User: The target is a type II toxin-antitoxin system RelE family toxin from Lactobacillales.

Target sequence: MYQLSWFKEAVTEYQKLDGSQKLQIKKGIARITERGMQAGKLLAKKKYDLSMCREIKMRRLGLRIVFKQNNQAIQIIDIVCVGKRSDEAVYEQAAKLLGLLP

Starting antibody Fv, numbered sequentially along each chain: VH: QVQLVQSGAEVKKPGASVKVSCKASGYTFLDYLMNWMRQAPGQGLEWMGWIVPEFGSATYADKFQGRVTFTLDTSISTAYMELSRLRSDDTAVYYCAREPPSDYTFDMYWGQGTLVTVSS VL: DVVMTQSPLSLPVTLGQPASISCRSSQSVPIYYGRTQLHWYLQKPGQSPQLLIYLVSNRASGVPDRFSGSGSGTDFTLKISRVEAEDVGVYYCMQDSSNSITFGQGTKLEIK

A model of the two together, with the target as the first chain:
Amino acid sequence: MYQLSWFKEAVTEYQKLDGSQKLQIKKGIARITERGMQAGKLLAKKKYDLSMCREIKMRRLGLRIVFKQNNQAIQIIDIVCVGKRSDEAVYEQAAKLLGLLP
Amino acid sequence: QVQLVQSGAEVKKPGASVKVSCKASGYTFLDYLMNWMRQAPGQGLEWMGWIVPEFGSATYADKFQGRVTFTLDTSISTAYMELSRLRSDDTAVYYCAREPPSDYTFDMYWGQGTLVTVSS
Amino acid sequence: DVVMTQSPLSLPVTLGQPASISCRSSQSVPIYYGRTQLHWYLQKPGQSPQLLIYLVSNRASGVPDRFSGSGSGTDFTLKISRVEAEDVGVYYCMQDSSNSITFGQGTKLEIK
């Protein structure tokens, strides 16, 4: 079992979701809590180095969860962003929140 | 009306632990982050971390990682902060503070503070 | 880690005169949806901190218009056009980020 640490913006994004979207995010969060980084797939190299991040895609609802290994503790997983996004918007948001934008 | 009511002052010896409670009312407890801060006598404010009540997930400032634990009892809308292995420089007033809501308001609402004194 | 440095740390001011407080961040202050995450708090004697200015320049509810904030990037300023007796206390700048909050050291404003 892993511990989770939410980015503040991810909490805000979650709270804006409707009930069915929240339910799907909760299922993804439960999978991350159980399996850690193995719960999702690696983000591909892009304009920004997001190799520390993984994502869960929920294609039916267009929902994403982006998460990374915590810098301070192996047992902690950081929830970087959640919500409805295209691939490009997800990568830009994650880069912004991780301080990778120029 | 938003209220955060904290437990009373405590005197502890070095090496002990302290658990401060923060009872919330006047808002939906699960919807807002709860911060913990402290202020040593004559010193500035120091952020200790926050907890996300919906998930029970805490983020701790690096300085306190491994010594502090945030917990909740959502049935009574109460947050707790436990600091272990106390030292004299942990003497401070400890505050809970509700994080601003997700809309355009930025009001952080503060508890009244809890003085924790660590002395031999 | 981010460091917020305030100047001055002690600010004695004559009633009715202007006052200015500087806040410098060791890194650019985060911007979320075009909103710079830099705020000012006032802690009056014996009270909890109260929000004074949010998002660099917006006055909180009930804050007089003699208070103004400005700045960008790493450099921010709080100004009081005419100091009144009720303005006594400690002023903090505060940076809000995705995974942390950082306060400046505080500036103690006193009437001389």

Reply: Every binding verdict here rests on predicted structures, so contacts and outcomes alike are computed rather than measured.

User: Does the VH T59H variant improve binding to the target?

Reply: No, it is a large predicted regression. In CDR-H2, T59 hydrogen bonds to S5 on a target strand. Histidine may be too bulky there, but the variant cannot be placed reliably on the target, so the cause is uncertain. The starting design remains the incumbent.

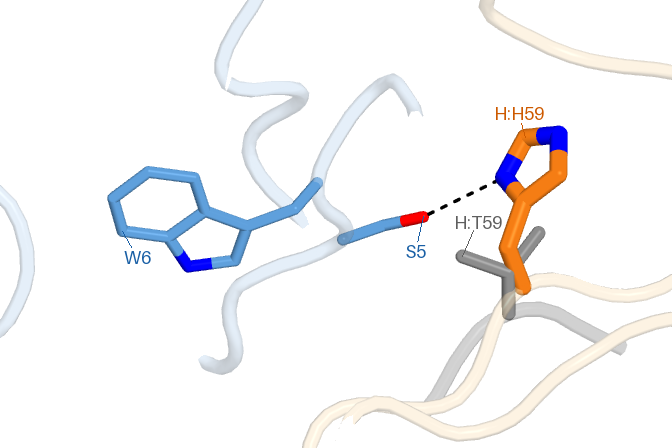
VH T59H beside target S5 and W6, with the old side chain gray, the new one orange and target residues blue. Each close-up shows one of several predicted models, with close polar atoms joined by dashes; a bond that most other predictions lack is treated as absent in the text.

User: Would VH S102Q strengthen the binder's grip?

Reply: No, predicted binding stays roughly where it was. This CDR-H3 serine only grazes target T12, and glutamine finds no lasting partner, so little seems to be at stake. Serine stays.

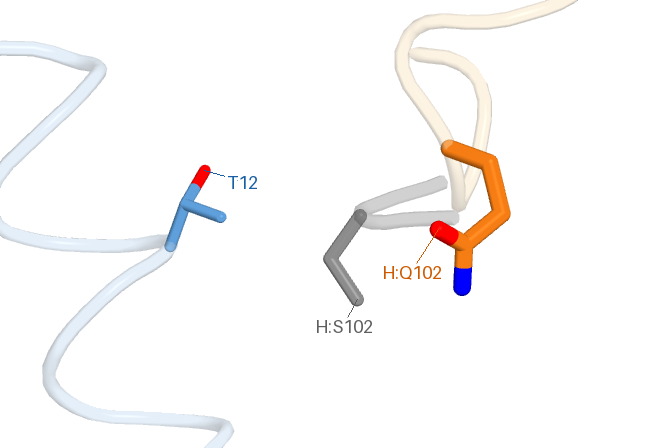
VH S102Q beside target T12.

User: Would VL S97Y be a step backward?

Reply: No, the prediction is more like standing still. In CDR-L3, serine brushes target K8 and E9, and tyrosine brushes only K8. Elsewhere, VL Y32 gains packing against target L97 and VL Y33 a hydrogen bond to target Q93, without net benefit. The incumbent holds.

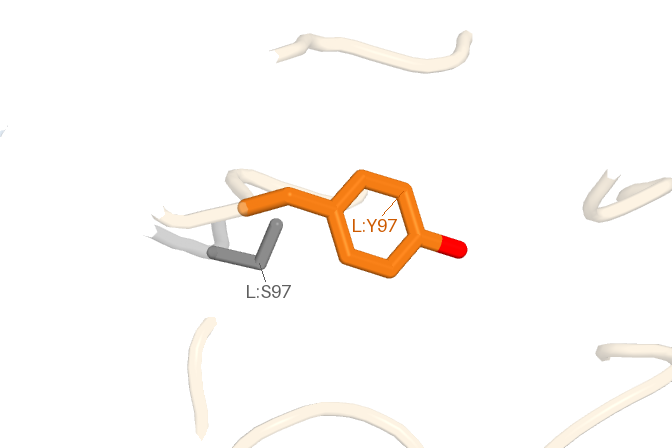
VL S97Y, with no target residue near enough to show.

User: What's the binding verdict on VL Y32S?

Reply: Favorable: stronger predicted binding. The CDR-L1 tyrosine rests against E9 on a target helix, whereas serine hydrogen bonds to it. A short hydroxyl side chain probably suits that carboxylate better than a large ring does. This variant becomes the incumbent.

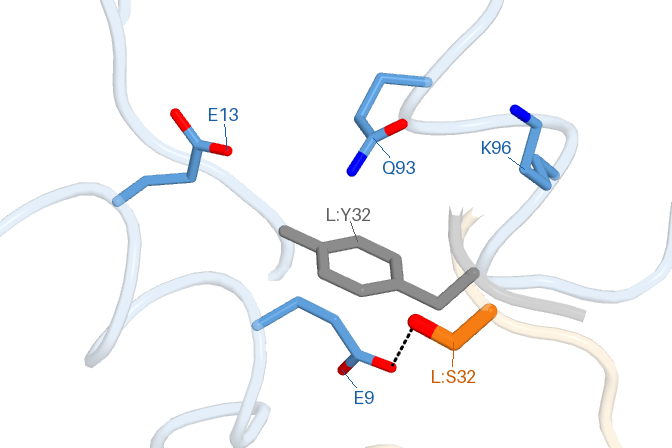
VL Y32S with target E9, E13, Q93 and K96.

User: Is binding gained or reduced with VH E54V + VH S57Y?

Reply: Sharply reduced, in the prediction. In CDR-H2, E54 packs against and hydrogen bonds to target Y14 and forms a salt bridge with target K26, while S57 skims target L4 and W6. Valine cannot make those polar bonds, and tyrosine might crowd the strand. With no trustworthy bound arrangement, this step cannot divide the blame. Neither is kept.

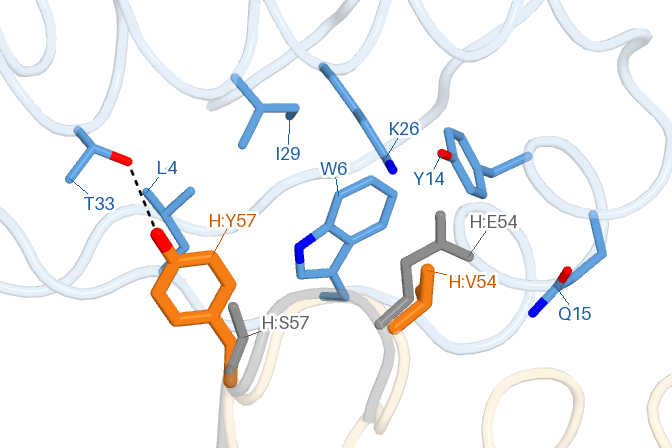
VH E54V + VH S57Y with target residues including L4, W6, Y14 and K26.

User: Explain whether VL S98Y gains or loses affinity compared with the incumbent.

Reply: It loses a great deal of predicted affinity. In CDR-L3, S98 lies against target F7, shares a backbone-to-backbone hydrogen bond with target K8 and also bonds to target E9. Tyrosine holds none of these contacts, suggesting that only a small residue lets the loop approach so closely. Serine stays.

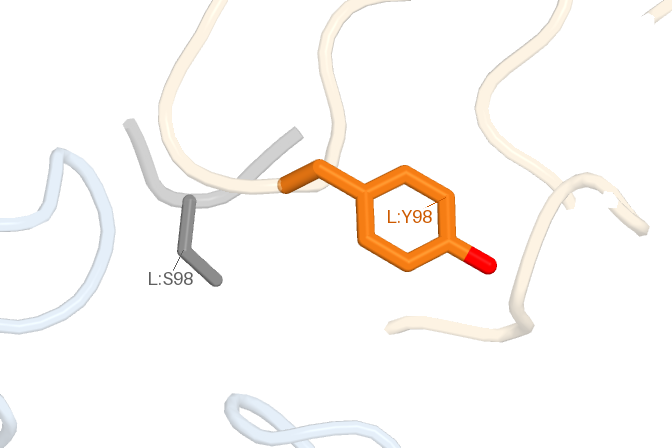
VL S98Y, with the old binder overlaid on the new pose and no target residue near enough to show.

User: Does VH T59R + VL N99W represent an improvement?

Reply: No, a severe computed regression. VH T59 bonds to target S5, and VL N99, in CDR-L3, leans on target F7. Both replacements are much larger and may not fit, but no dependable complex emerges. The result echoes VH T59H, although the tryptophan could also be responsible. The pair is dropped.

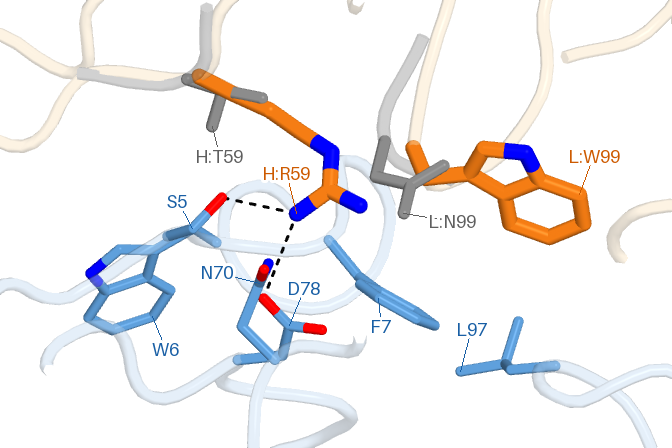
VH T59R + VL N99W with target residues including S5, W6 and F7.

User: Would VH E54V alone strengthen the grip?

Reply: No, it weakens the modelled grip. Valine gives up the hydrogen bond to target Y14 and the salt bridge to target K26, keeping only a glancing contact with Y14. The loss is smaller than with VH E54V + VH S57Y, implying that the tyrosine adds harm in that pair. Glutamate stays.

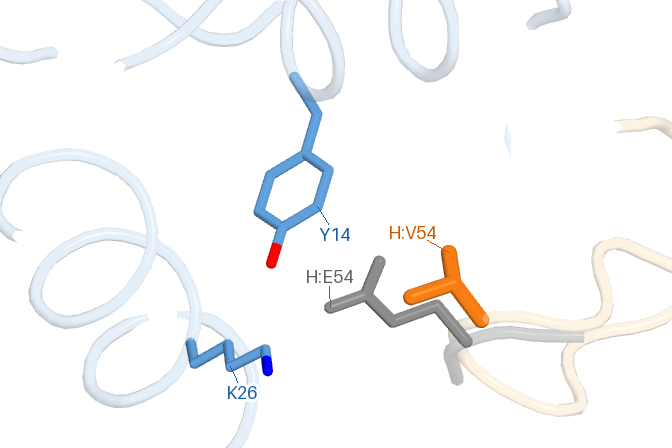
VH E54V beside target Y14 and K26.

User: Would VH D31S + VL R35K set this binder back?

Reply: No, it is a predicted step forward. In CDR-H1, D31 makes a backbone hydrogen bond to target Q15, which serine hardly reaches. In CDR-L1, neither R35 nor K35 keeps hold of the target. Nearby, VL Y33 gains a hydrogen bond to the backbone of target E9, so the benefit may be indirect. Neither substitution can be credited alone, and both carry forward.

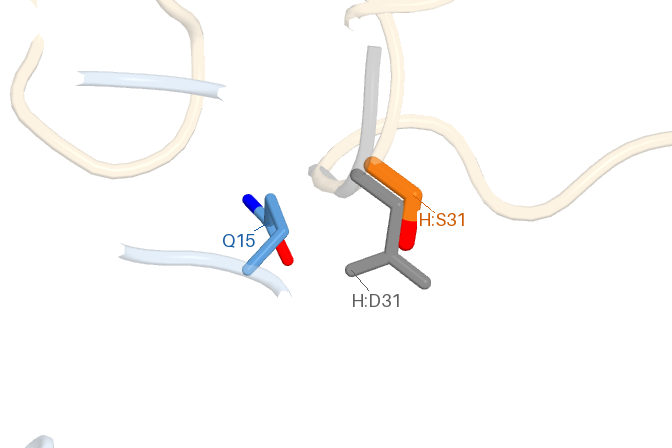
VH D31S beside target Q15.

User: What's the verdict on VL S32Y?

Reply: Unfavorable: weaker computed binding. The restored tyrosine lies against target E9 and L97 but lacks serine's hydrogen bond to E9. VL Y33 also loses its packing and hydrogen bond with E9, and VH P101 its packing against target T12. The ring seems to unsettle several contacts along this helix, so serine stays.

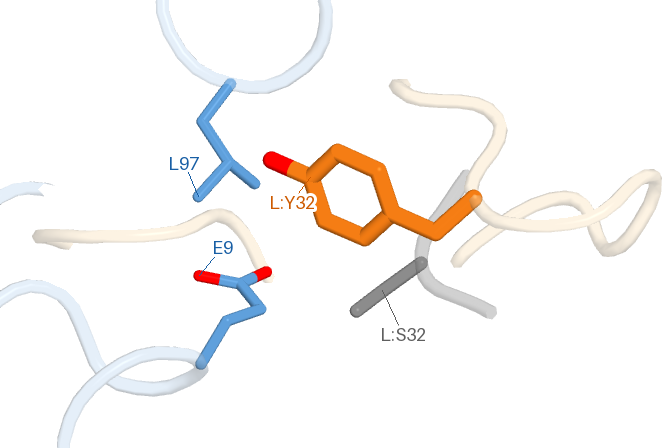
VL S32Y beside target E9 and L97.

User: Is binding gained or reduced with VL I101K?

Reply: Gained, according to the prediction. The CDR-L3 isoleucine has no persistent target contact, and lysine lands near target K8, a like charge. VH D103 similarly comes close to target E13, while VL Y33 gains packing against E13. That packing may help, but like charges normally repel, so the contacts do not fully explain the gain. This variant is the new incumbent.

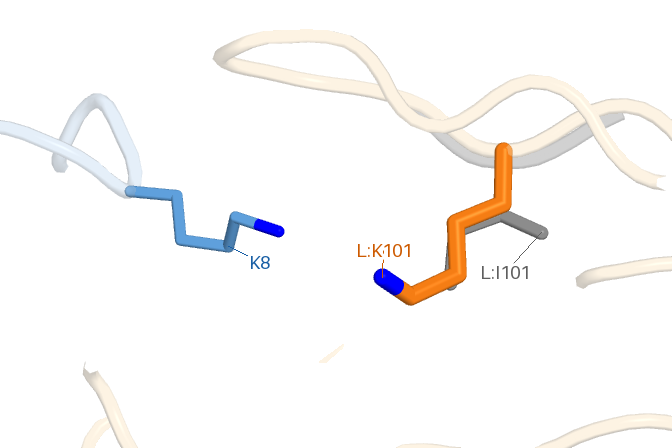
VL I101K beside target K8.

User: Explain whether VH S102N gains or loses affinity against that incumbent.

Reply: Neither; predicted affinity is conserved. In this incumbent, S102 makes a backbone hydrogen bond to target T12, which asparagine merely brushes. VH P101 loses its packing against target V11, and VH D103 loses both its salt bridge to target K16 and its proximity to the like-charged target E13. Lost attraction and relieved repulsion may offset each other. Serine is retained.

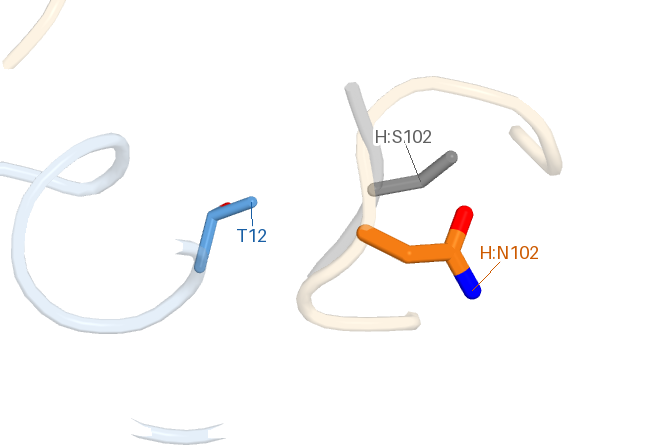
VH S102N beside target T12.

User: Does VL Y33H improve binding?

Reply: No, it is a modelled regression. This CDR-L1 tyrosine spreads across target E9, T12 and E13 and hydrogen bonds to E13. Histidine makes no stable contact, and the bond from VL S32 to target E9 also disappears. The smaller ring probably cannot span the same stretch of helix. Tyrosine stays.

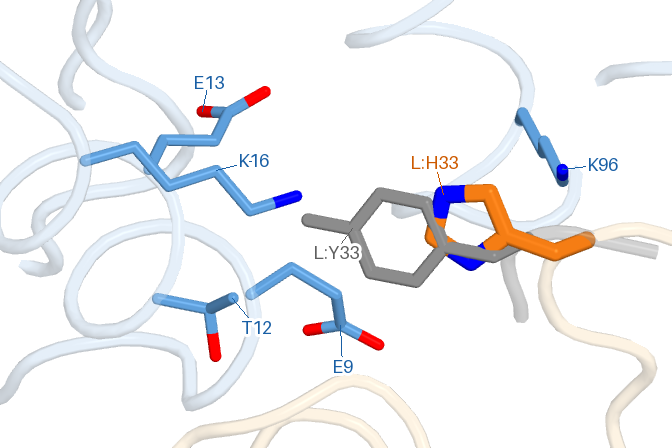
VL Y33H with target E9, T12, E13, K16 and K96.

User: Would VH E54W + VH A58Q tighten the hold on the target?

Reply: No, the predicted hold is far weaker. Tryptophan settles against target V11, Y14 and Q15 but forfeits glutamate's polar bonds to target Y14 and K26. Also in CDR-H2, position 58 only skims target L4 and S5 with either residue. VH V52 loses packing against target W6, as does VH P101 against target V11. Bulk seems a poor replacement for those bonds, though the glutamine's share is unresolved. Both are dropped.

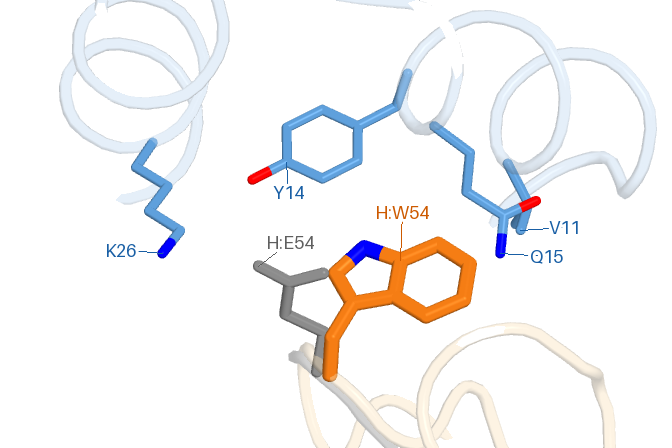
VH E54W with target V11, Y14, Q15 and K26.

User: Would VL Y33K be a step backward?

Reply: Yes, binding is expected to worsen. Lysine might seem suited to target E9 and E13, yet it ends up near the positive target K16. Tyrosine's packing and hydrogen bond vanish, along with the bond from VL S32 to target E9. Together with VL Y33H, this suggests that the site prefers a broad ring bearing a hydroxyl. The incumbent stands.

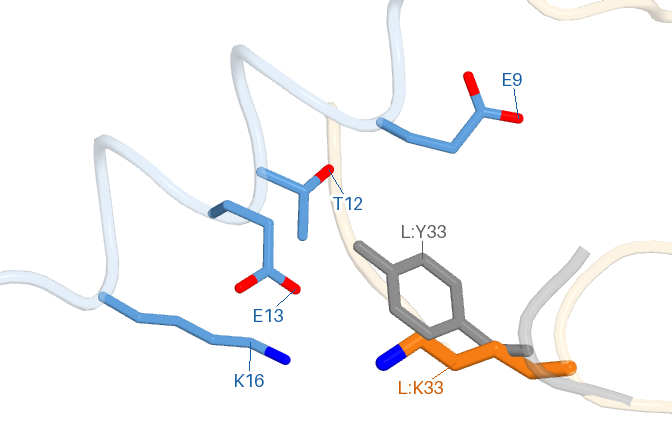
VL Y33K with target E9, T12, E13 and K16.

User: Which design ranks best overall?

Reply: The one carrying VH D31S + VL Y32S + VL R35K + VL I101K. It is predicted to bind far better than the start, with a confidently modelled interface.

Its sequence: VH: QVQLVQSGAEVKKPGASVKVSCKASGYTFLSYLMNWMRQAPGQGLEWMGWIVPEFGSATYADKFQGRVTFTLDTSISTAYMELSRLRSDDTAVYYCAREPPSDYTFDMYWGQGTLVTVSS VL: DVVMTQSPLSLPVTLGQPASISCRSSQSVPISYGKTQLHWYLQKPGQSPQLLIYLVSNRASGVPDRFSGSGSGTDFTLKISRVEAEDVGVYYCMQDSSNSKTFGQGTKLEIK

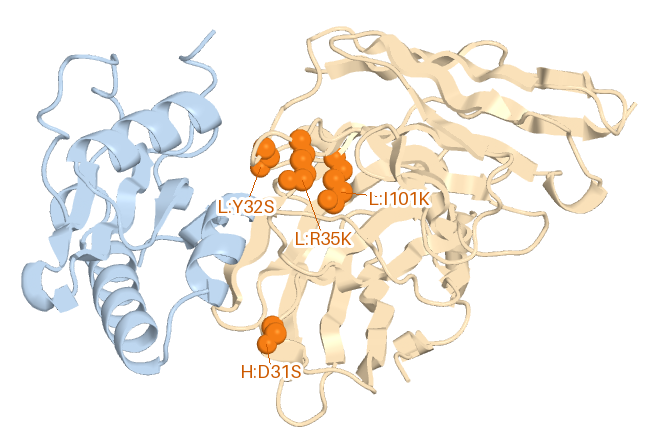
The final complex, with the target pale blue, the binder pale orange and side chains that differ from the start as orange spheres.

User: What does this target want from a binder?

Reply: The predictions favor hydrophobic packing flanked by well-placed polar groups. VH F55 covers target W6, Y14, K26 and I29, while VH L33, V52 and P101 meet target V11. Target K8 lies against VH L33 and W50 and pairs with the acidic VH E99 and VL D96. These roles come from the structures alone, since no step varies those positions.

The substitutions point to glutamate at VH 54 for target Y14 and K26, small serines at VL 32 and 98 for target E9, tyrosine at VL 33 along the helix, and threonine at VH 59 for target S5. Lysine at VL 101 and the pair VH D31S + VL R35K are also favored, for less evident reasons. VH 102 and VL 97 tolerate the replacements tried.

The predictions argue against bulky residues at VH 59, VL 32 and VL 98, against histidine or lysine at VL 33, and against trading the polar bonds of VH E54 for a hydrophobic side chain.